The target was a phage head-tail adaptor from Bacillus.

Target sequence: MAIERHRKTYNDGFVSVIEKKTIRNATKKVIGYENVEIIKLRFAELSCREMDMQLVNSVGKQLDRKIETLYAPIFKRKDVDNLTLKLRGVSYSIIKADRFQNSMYFYLQKVGGLDDTERTD

Starting minibinder sequence: SEEEYEEGLSDMDEFFENTLASVDTEEEREIFRKLYKRLRKAAEELDEEELKKTMEEFKKEHPEVDEKYRAGILNLYYAIYAFIKRMNQ

Computed backbone of the complex, before any changes:
Amino acid sequence: MAIERHRKTYNDGFVSVIEKKTIRNATKKVIGYENVEIIKLRFAELSCREMDMQLVNSVGKQLDRKIETLYAPIFKRKDVDNLTLKLRGVSYSIIKADRFQNSMYFYLQKVGGLDDTERTD
Amino acid sequence: SEEEYEEGLSDMDEFFENTLASVDTEEEREIFRKLYKRLRKAAEELDEEELKKTMEEFKKEHPEVDEKYRAGILNLYYAIYAFIKRMNQ
Repeated sequence: MAIERHRKTYNDGFVSVIEKKTIRNATKKVIGYENVEIIKLRFAELSCREMDMQLVNSVGKQLDRKIETLYAPIFKRKDVDNLTLKLRGVSYSIIKADRFQNSMYFYLQKVGGLDDTERTD
Repeated sequence: SEEEYEEGLSDMDEFFENTLASVDTEEEREIFRKLYKRLRKAAEELDEEELKKTMEEFKKEHPEVDEKYRAGILNLYYAIYAFIKRMNQ
């Protein structure tokens, strides 16, 4: 028996999708950056499966979270390398984003800068 | 800009269709279509107060549908809210 309805509730909170925009600087100067929230979506947290881990490890990355959202059309025009997802106060880069039917699946790695303190001195 | 306005409305229409595809029955889909007609008008007119009023009245009129599809309805609300705030700035 295949029951797929529970995955469409998206009841685990909100994820903010933040785009890093380069500030245009015609001739010179240090190019500034601006982070803009382009959309906020409900999400469901998914278990990271062994197959997911194998996929991510094959490209040398660490899978910290896997989430599902409803597919938002704005993603057609966005480069995922310029996007950061923020949920529960933590920022994540996108390892991979897959569309399946009306859903998006995000494979996330925590972004350094908040808690990348693995000092072993 | 006029391009950003048209693009945002087009995005909302597609987002709504994706939401509608996850609705179980034709009866519920018709309820969603009536809801979206009002939401779309609020978006077209950049009317935040009508957006809020629409959500409140929908919850009163169709509390079971609102609860059953809460995430989808909230997704629509916040997409429209963000659009209205951006276009009014």

All structures and binding outcomes described here were predicted by computation, not measured.

## Variant 1: D24F

Binder loop residue D24 formed a salt bridge with target R5. In summary, D24F was predicted to be a neutral change. The new phenylalanine lay against the same arginine, so contact with the ring may have made up for the lost charge pair. The starting design remained the running best.

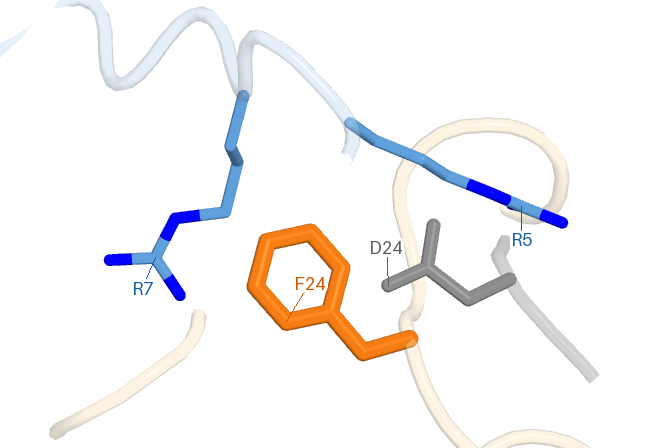
D24F is shown with target R5 and R7, with the old side chain in gray, the new one in orange and target residues in blue. Dashes in these pictures mark polar contacts in a single prediction; the discussion ignores those that don't recur across predictions.

## Variant 2: L74P + Y78F

On binder helix 4, L74 rested against target F14 and R42, and Y78 also touched F14. The computed verdict on L74P + Y78F was that binding worsened. The binder could no longer be placed reliably on the target. Proline, which lacks the backbone NH a helix needs, was the likelier culprit, although removing the tyrosine hydroxyl was not tested separately.

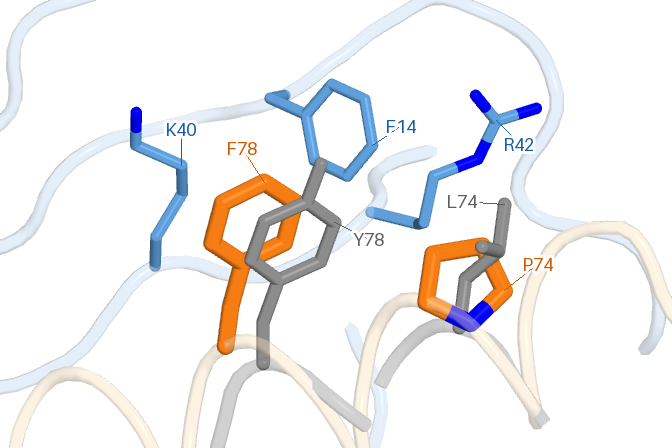
L74P + Y78F is shown with target F14, K40 and R42.

## Variant 3: L74M

This variant changed only binder L74, the leucine against target F14 and R42. The L74M mutation compromised predicted affinity and left the binding geometry uncertain. Methionine is hydrophobic and comfortable in helices, so those properties were apparently not enough here. Its longer, more flexible chain may have fitted less well.

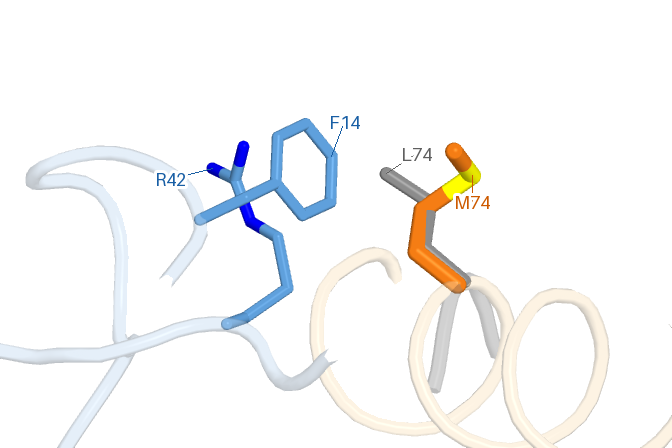
L74M is shown with target F14 and R42.

## Variant 4: K59L + V65I

Neither K59 on binder helix 3 nor V65 on helix 4 touched the target consistently. Once K59L + V65I was introduced, the binder was predicted to be neither tighter nor weaker. The new residues also stayed off the interface. Elsewhere, binder N75 met target L41 and binder R86 hydrogen-bonded to the backbone of target I38, without evident benefit. The mutations were not kept.

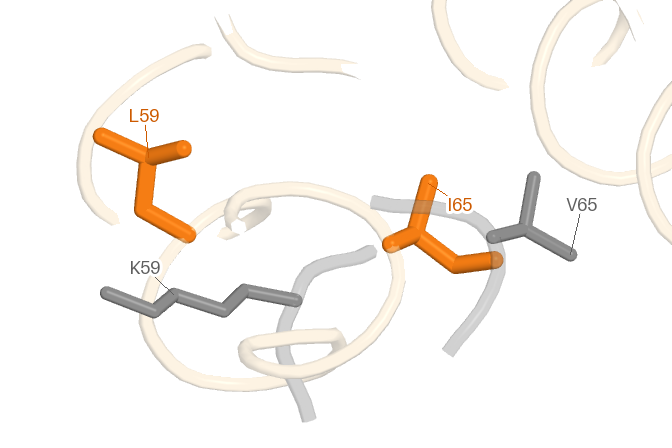
K59L + V65I is shown, with no target residue near enough to draw.

## Variant 5: A71T

The methyl group of A71, on binder helix 4, sat against target Y10 and R42. A71T weakened modelled binding, and no dependable bound arrangement emerged. Threonine branches right beside the backbone, which may have crowded a spot where the helix approached the target closely.

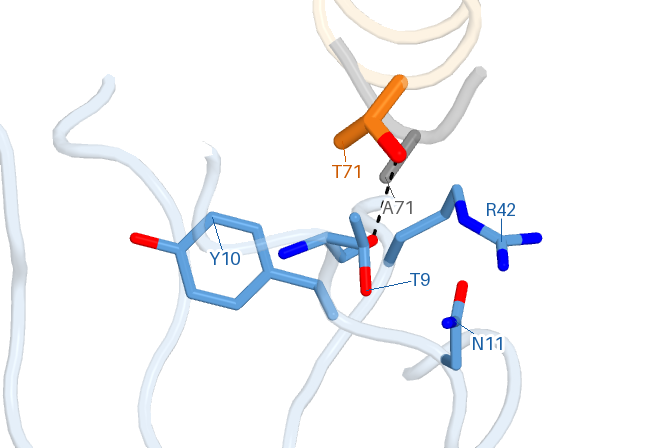
A71T is shown with target T9, Y10, N11 and R42.

## Variant 6: F15Y + N18H

On binder helix 1, F15 covered target L70, Y71, A72 and P73, while N18 touched target N102. The prediction for F15Y + N18H amounted to a setback. The complex was too uncertain for new contacts to be read. A hydroxyl may have been costly to bury on that largely hydrophobic patch, or histidine may have fitted poorly beside N102, but the effects could not be separated.

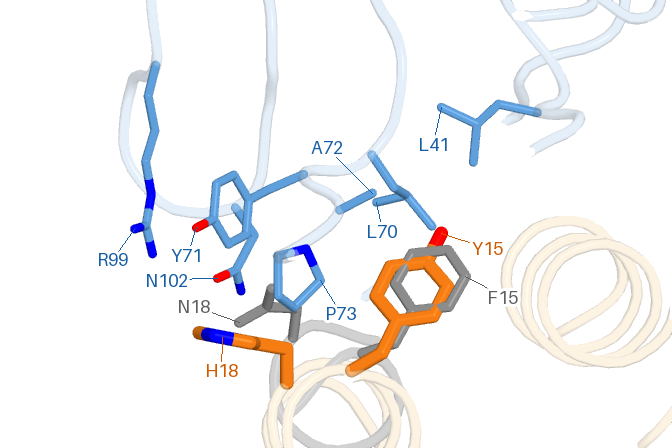
F15Y + N18H is shown with target residues including L70, Y71, A72, P73 and N102.

## Variant 7: D11L + A71Y

D11, on binder helix 1, touched target P73 and formed a salt bridge with target R77, while binder A71 faced target Y10 and R42. With D11L + A71Y in the binder, predicted binding worsened greatly. No trustworthy placement was found. Leucine could not preserve the salt bridge, and tyrosine was probably too large for the alanine's space, so either or both could have been responsible.

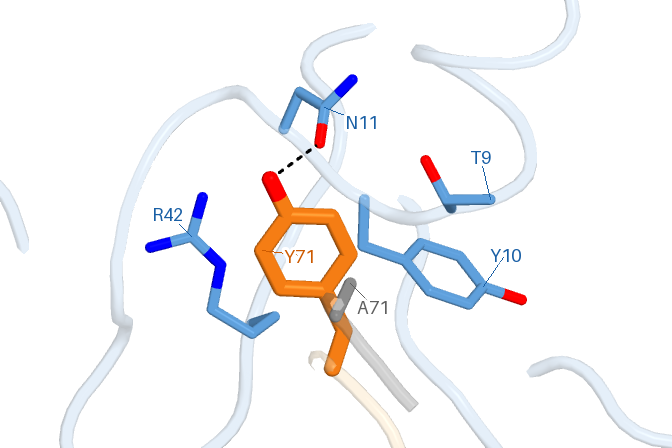
A71Y is shown with target T9, Y10, N11 and R42.

## Variant 8: Y78L

The ring of Y78, on binder helix 4, leaned on target F14. The Y78L mutation reduced the expected affinity, and the binder's position became unclear. Leucine kept the hydrophobic character but lacked a broad, flat face, which suggested that this part of the target preferred an aromatic partner.

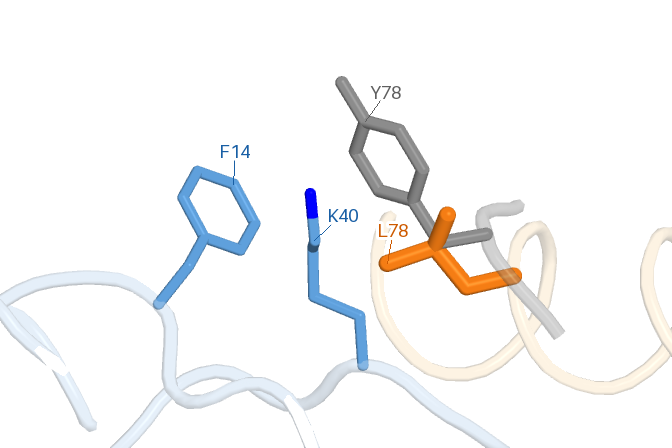
Y78L is shown with target F14 and K40.

## Variant 9: V23M

V23 lay in a binder loop and had no lasting contact with the target. Once V23M was introduced, the design became a tighter binder in the prediction. The methionine made no consistent contact either, but the interface shifted elsewhere. Binder N18 gained a hydrogen bond to target N102, and binder N75 settled against target L41. Less favorably, binder R70 approached the like-charged target R42, and binder F15 lost touch with target Y71.

The benefit was presumably indirect, perhaps through the way the loop positioned the helices, though the contacts did not establish a cause. V23M was carried forward in the new running best.

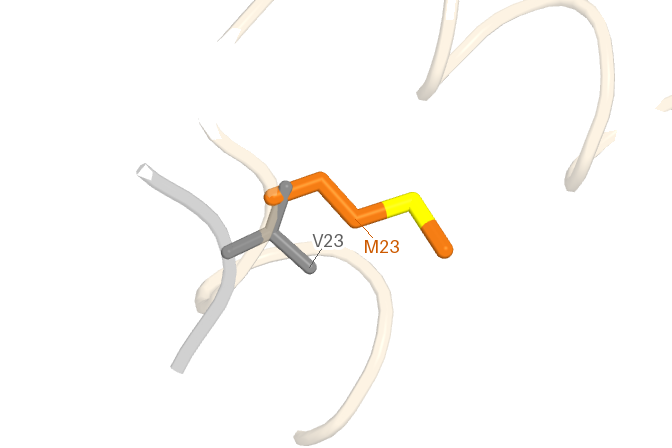
V23M is shown, with no target residue close enough to appear.

## Variant 10: D11V + A71V

This variant changed binder D11, which had engaged target P73 and R77, and binder A71, beside target Y10 and R42. In summary, D11V + A71V was a large predicted setback. It gave no reliable complex. Valine branches like threonine and may likewise have crowded position 71, while at position 11 it removed the charge that paired with R77. Neither mutation could be blamed alone.

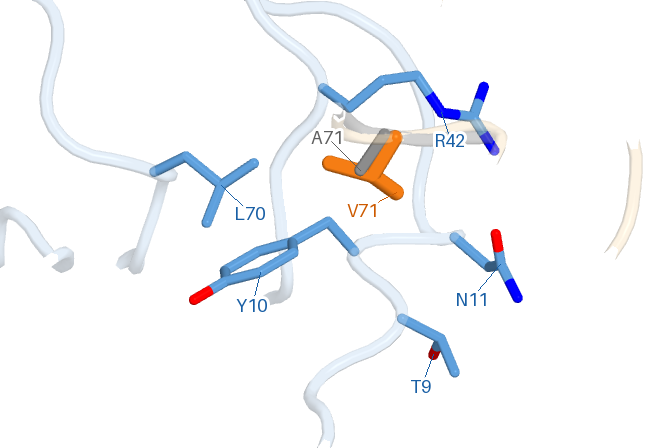
A71V is overlaid on the earlier design's pose, with target T9, Y10, N11, R42 and L70.

## Variant 11: N75S

N75, on binder helix 4, lay against target L41 and hydrogen-bonded to the backbone of target R42. The modelled verdict on N75S was that binding worsened. Serine only grazed target K40, L41 and R42, and a contact gained between binder F15 and target L70 did not compensate. Although polar, serine was probably too short to reach the backbone group that asparagine had bonded to.

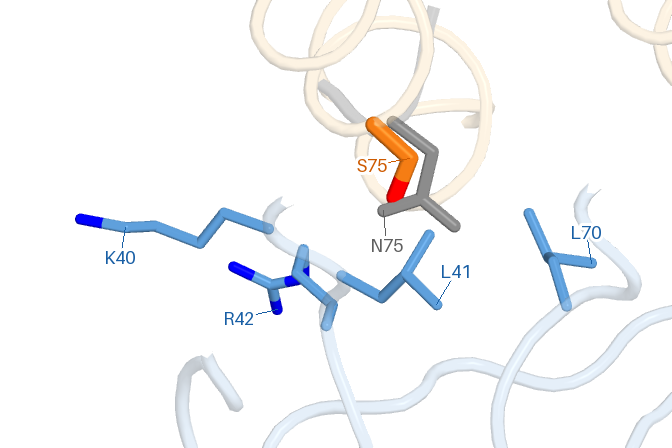
N75S is shown with target K40, L41, R42 and L70.

## Variant 12: A82F

A82, farther along binder helix 4, only brushed target I38. The A82F mutation greatly boosted predicted affinity. Phenylalanine spread across target E37, I38, I39 and K40, probably burying strand surface that alanine had left uncovered. Even charged residues such as glutamate and lysine have hydrocarbon stems on which a ring can rest. A82F joined V23M in the running best.

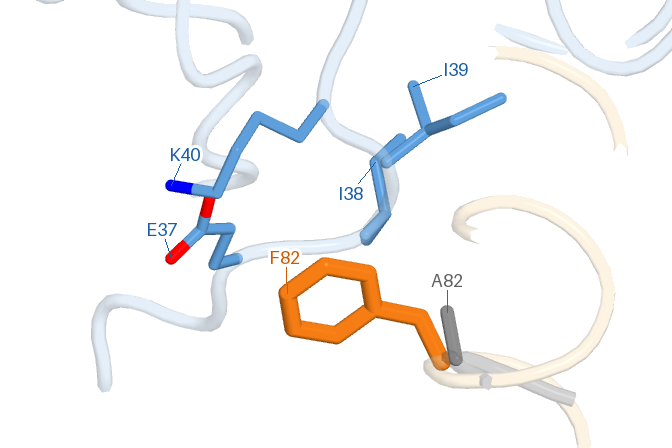
A82F is shown with target E37, I38, I39 and K40.

## Variant 13: K68E

K68, on binder helix 4, made only glancing contact with target R7. Once K68E was introduced, the design was predicted to be a far weaker binder, with no well-defined position on the target. A glutamate near an arginine might have seemed attractive, and the contacts did not explain the loss. Charge pairing alone was a poor guide here.

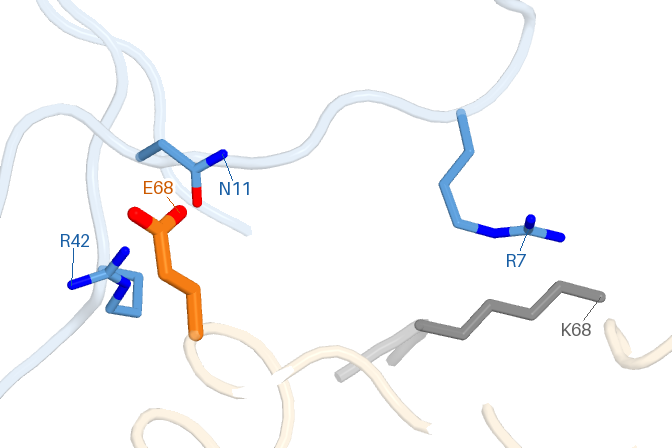
K68E is overlaid on the earlier design's pose, with target R7, N11 and R42.

## Variant 14: F15M + L74D

In the running best, binder F15 touched target I39, A72 and P73, and binder L74 touched target F14 and R42. F15M + L74D strengthened computed binding. M15 retained only the contact with P73, whereas D74 kept the leucine's partners and added a salt bridge to R42. Binder R70 also came to rest against that arginine.

The salt bridge was a plausible source of the gain, since neither proline nor methionine had offered a charge at position 74. However, neither mutation was tested alone, so the credit belonged to the pair. Both entered the running best.

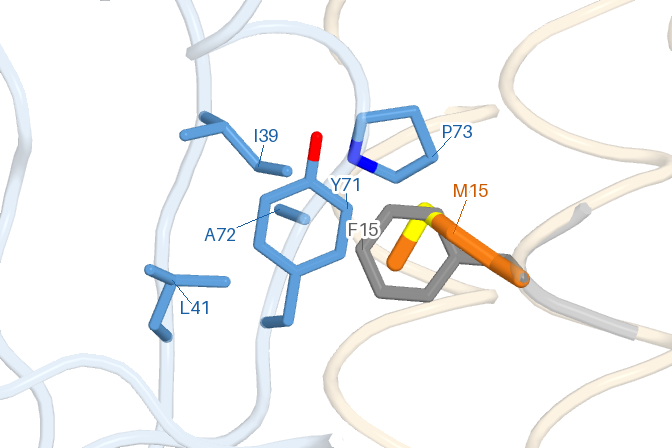
F15M is shown with target I39, L41, Y71, A72 and P73.

## Variant 15: A71S

Binder A71 was by now nestled among target Y10, R42 and L70. A71S left predicted binding essentially unchanged. Serine still touched Y10 and R42 and added a hydrogen bond to the Y10 backbone, but lost the L70 contact. Set beside the variants carrying threonine, valine or tyrosine here, this suggested that small size mattered more than polarity. The running best kept alanine.

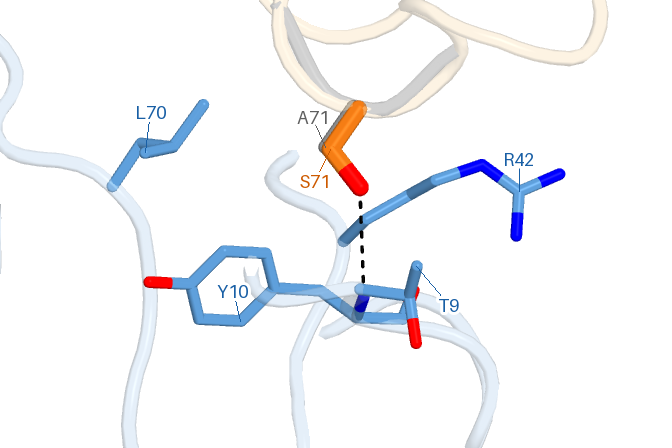
A71S is shown with target T9, Y10, R42 and L70.

## Variant 16: E14A

E14, on binder helix 1, lay against target P73 and formed a salt bridge with target K76. The prediction for E14A amounted to a neutral change. Alanine lost the salt bridge and scarcely reached P73. The charge pair may have been worth little in competition with water, or alanine's preference for helices may have offset the loss. The mutation was not kept.

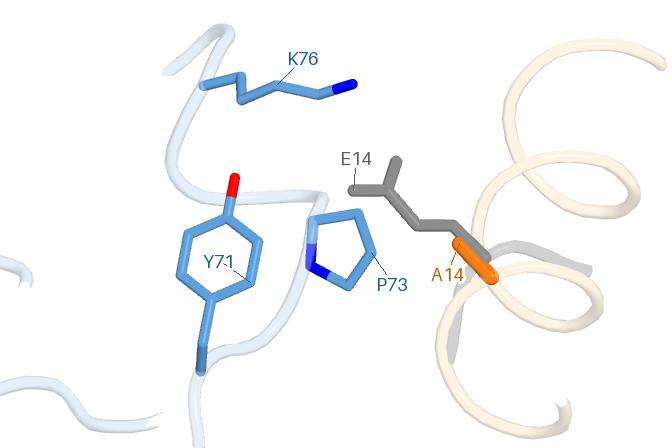
E14A is shown with target Y71, P73 and K76.

## Variant 17: F16Y + E56A

F16 on binder helix 1 and E56 on helix 3 had no regular partners on the target. With F16Y + E56A in the binder, modelled binding held steady. Neither replacement engaged the target, which probably accounted for the lack of effect. The running best stayed as it was.

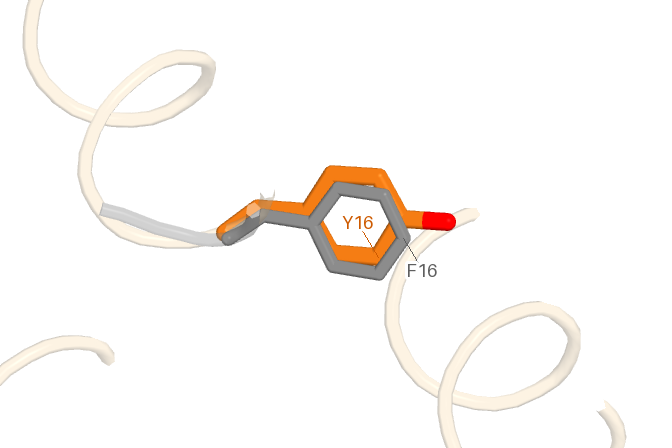
F16Y is shown, with no target residue near enough to draw.

## Variant 18: E67R

E67, on binder helix 4, made no persistent contact with the target. The E67R mutation spared predicted affinity. Arginine found no stable partner either, so this position apparently tolerated a charge reversal, unlike its binder neighbor K68. E67R was not carried forward.

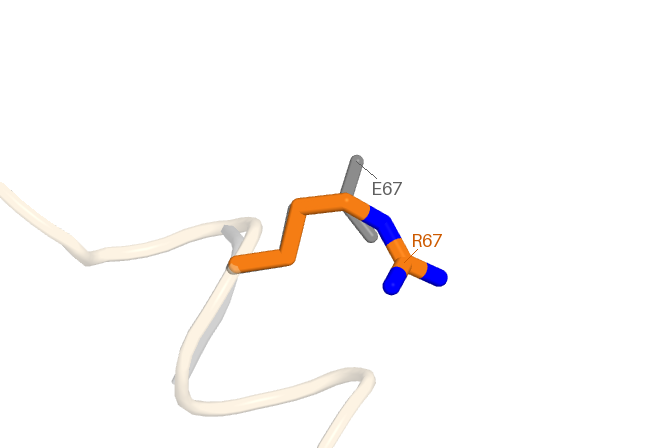
E67R is shown, with no target residue close enough to appear.

## The final design

The overall best design carried F15M + V23M + L74D + A82F. It was predicted to bind far better than the starting design, and its interface was modelled with confidence.

Final sequence: SEEEYEEGLSDMDEMFENTLASMDTEEEREIFRKLYKRLRKAAEELDEEELKKTMEEFKKEHPEVDEKYRAGIDNLYYAIYFFIKRMNQ

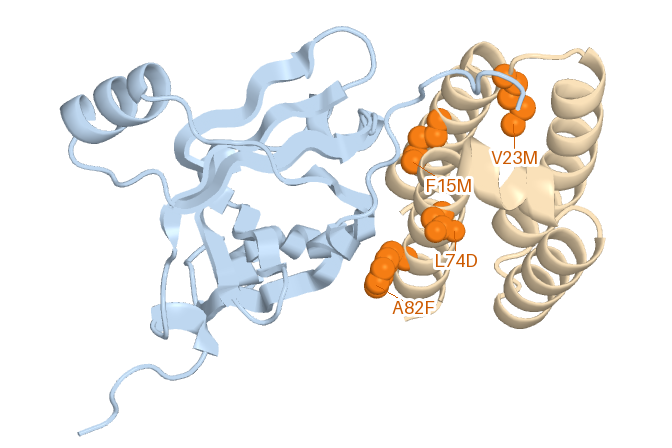
The final complex is shown with the target in pale blue, the binder in pale orange and the side chains changed by F15M + V23M + L74D + A82F as orange spheres.

## What the target wanted from a binder

The predictions favored an interface carried largely by binder helix 4. They called for a small residue, alanine or serine, at position 71 against target Y10 and R42, and an asparagine at 75 to reach the R42 backbone. Aromatic rings suited binder position 78, beside target F14, and position 82, where covering target E37 to K40 accompanied the largest gain. At binder position 74, the best design had an aspartate paired with target R42, though it was tested only alongside F15M.

On binder helix 1, the favored designs placed a hydrophobic residue at 15 against target P73, the acidic E7 and D11 beside target R77, and N18 within hydrogen-bonding reach of target N102. None of these was changed alone, while the salt bridge from binder E14 appeared dispensable. Methionine was preferred to valine at binder loop position 23, despite making no consistent target contact.

The predictions argued against bulky or branched residues at binder position 71, methionine or probably proline at 74, a shorter side chain at 75, leucine in place of the ring at 78, and glutamate at 68. Replacing binder D11 with a hydrophobic residue and introducing F15Y + N18H also looked risky, although that evidence came only from paired mutations.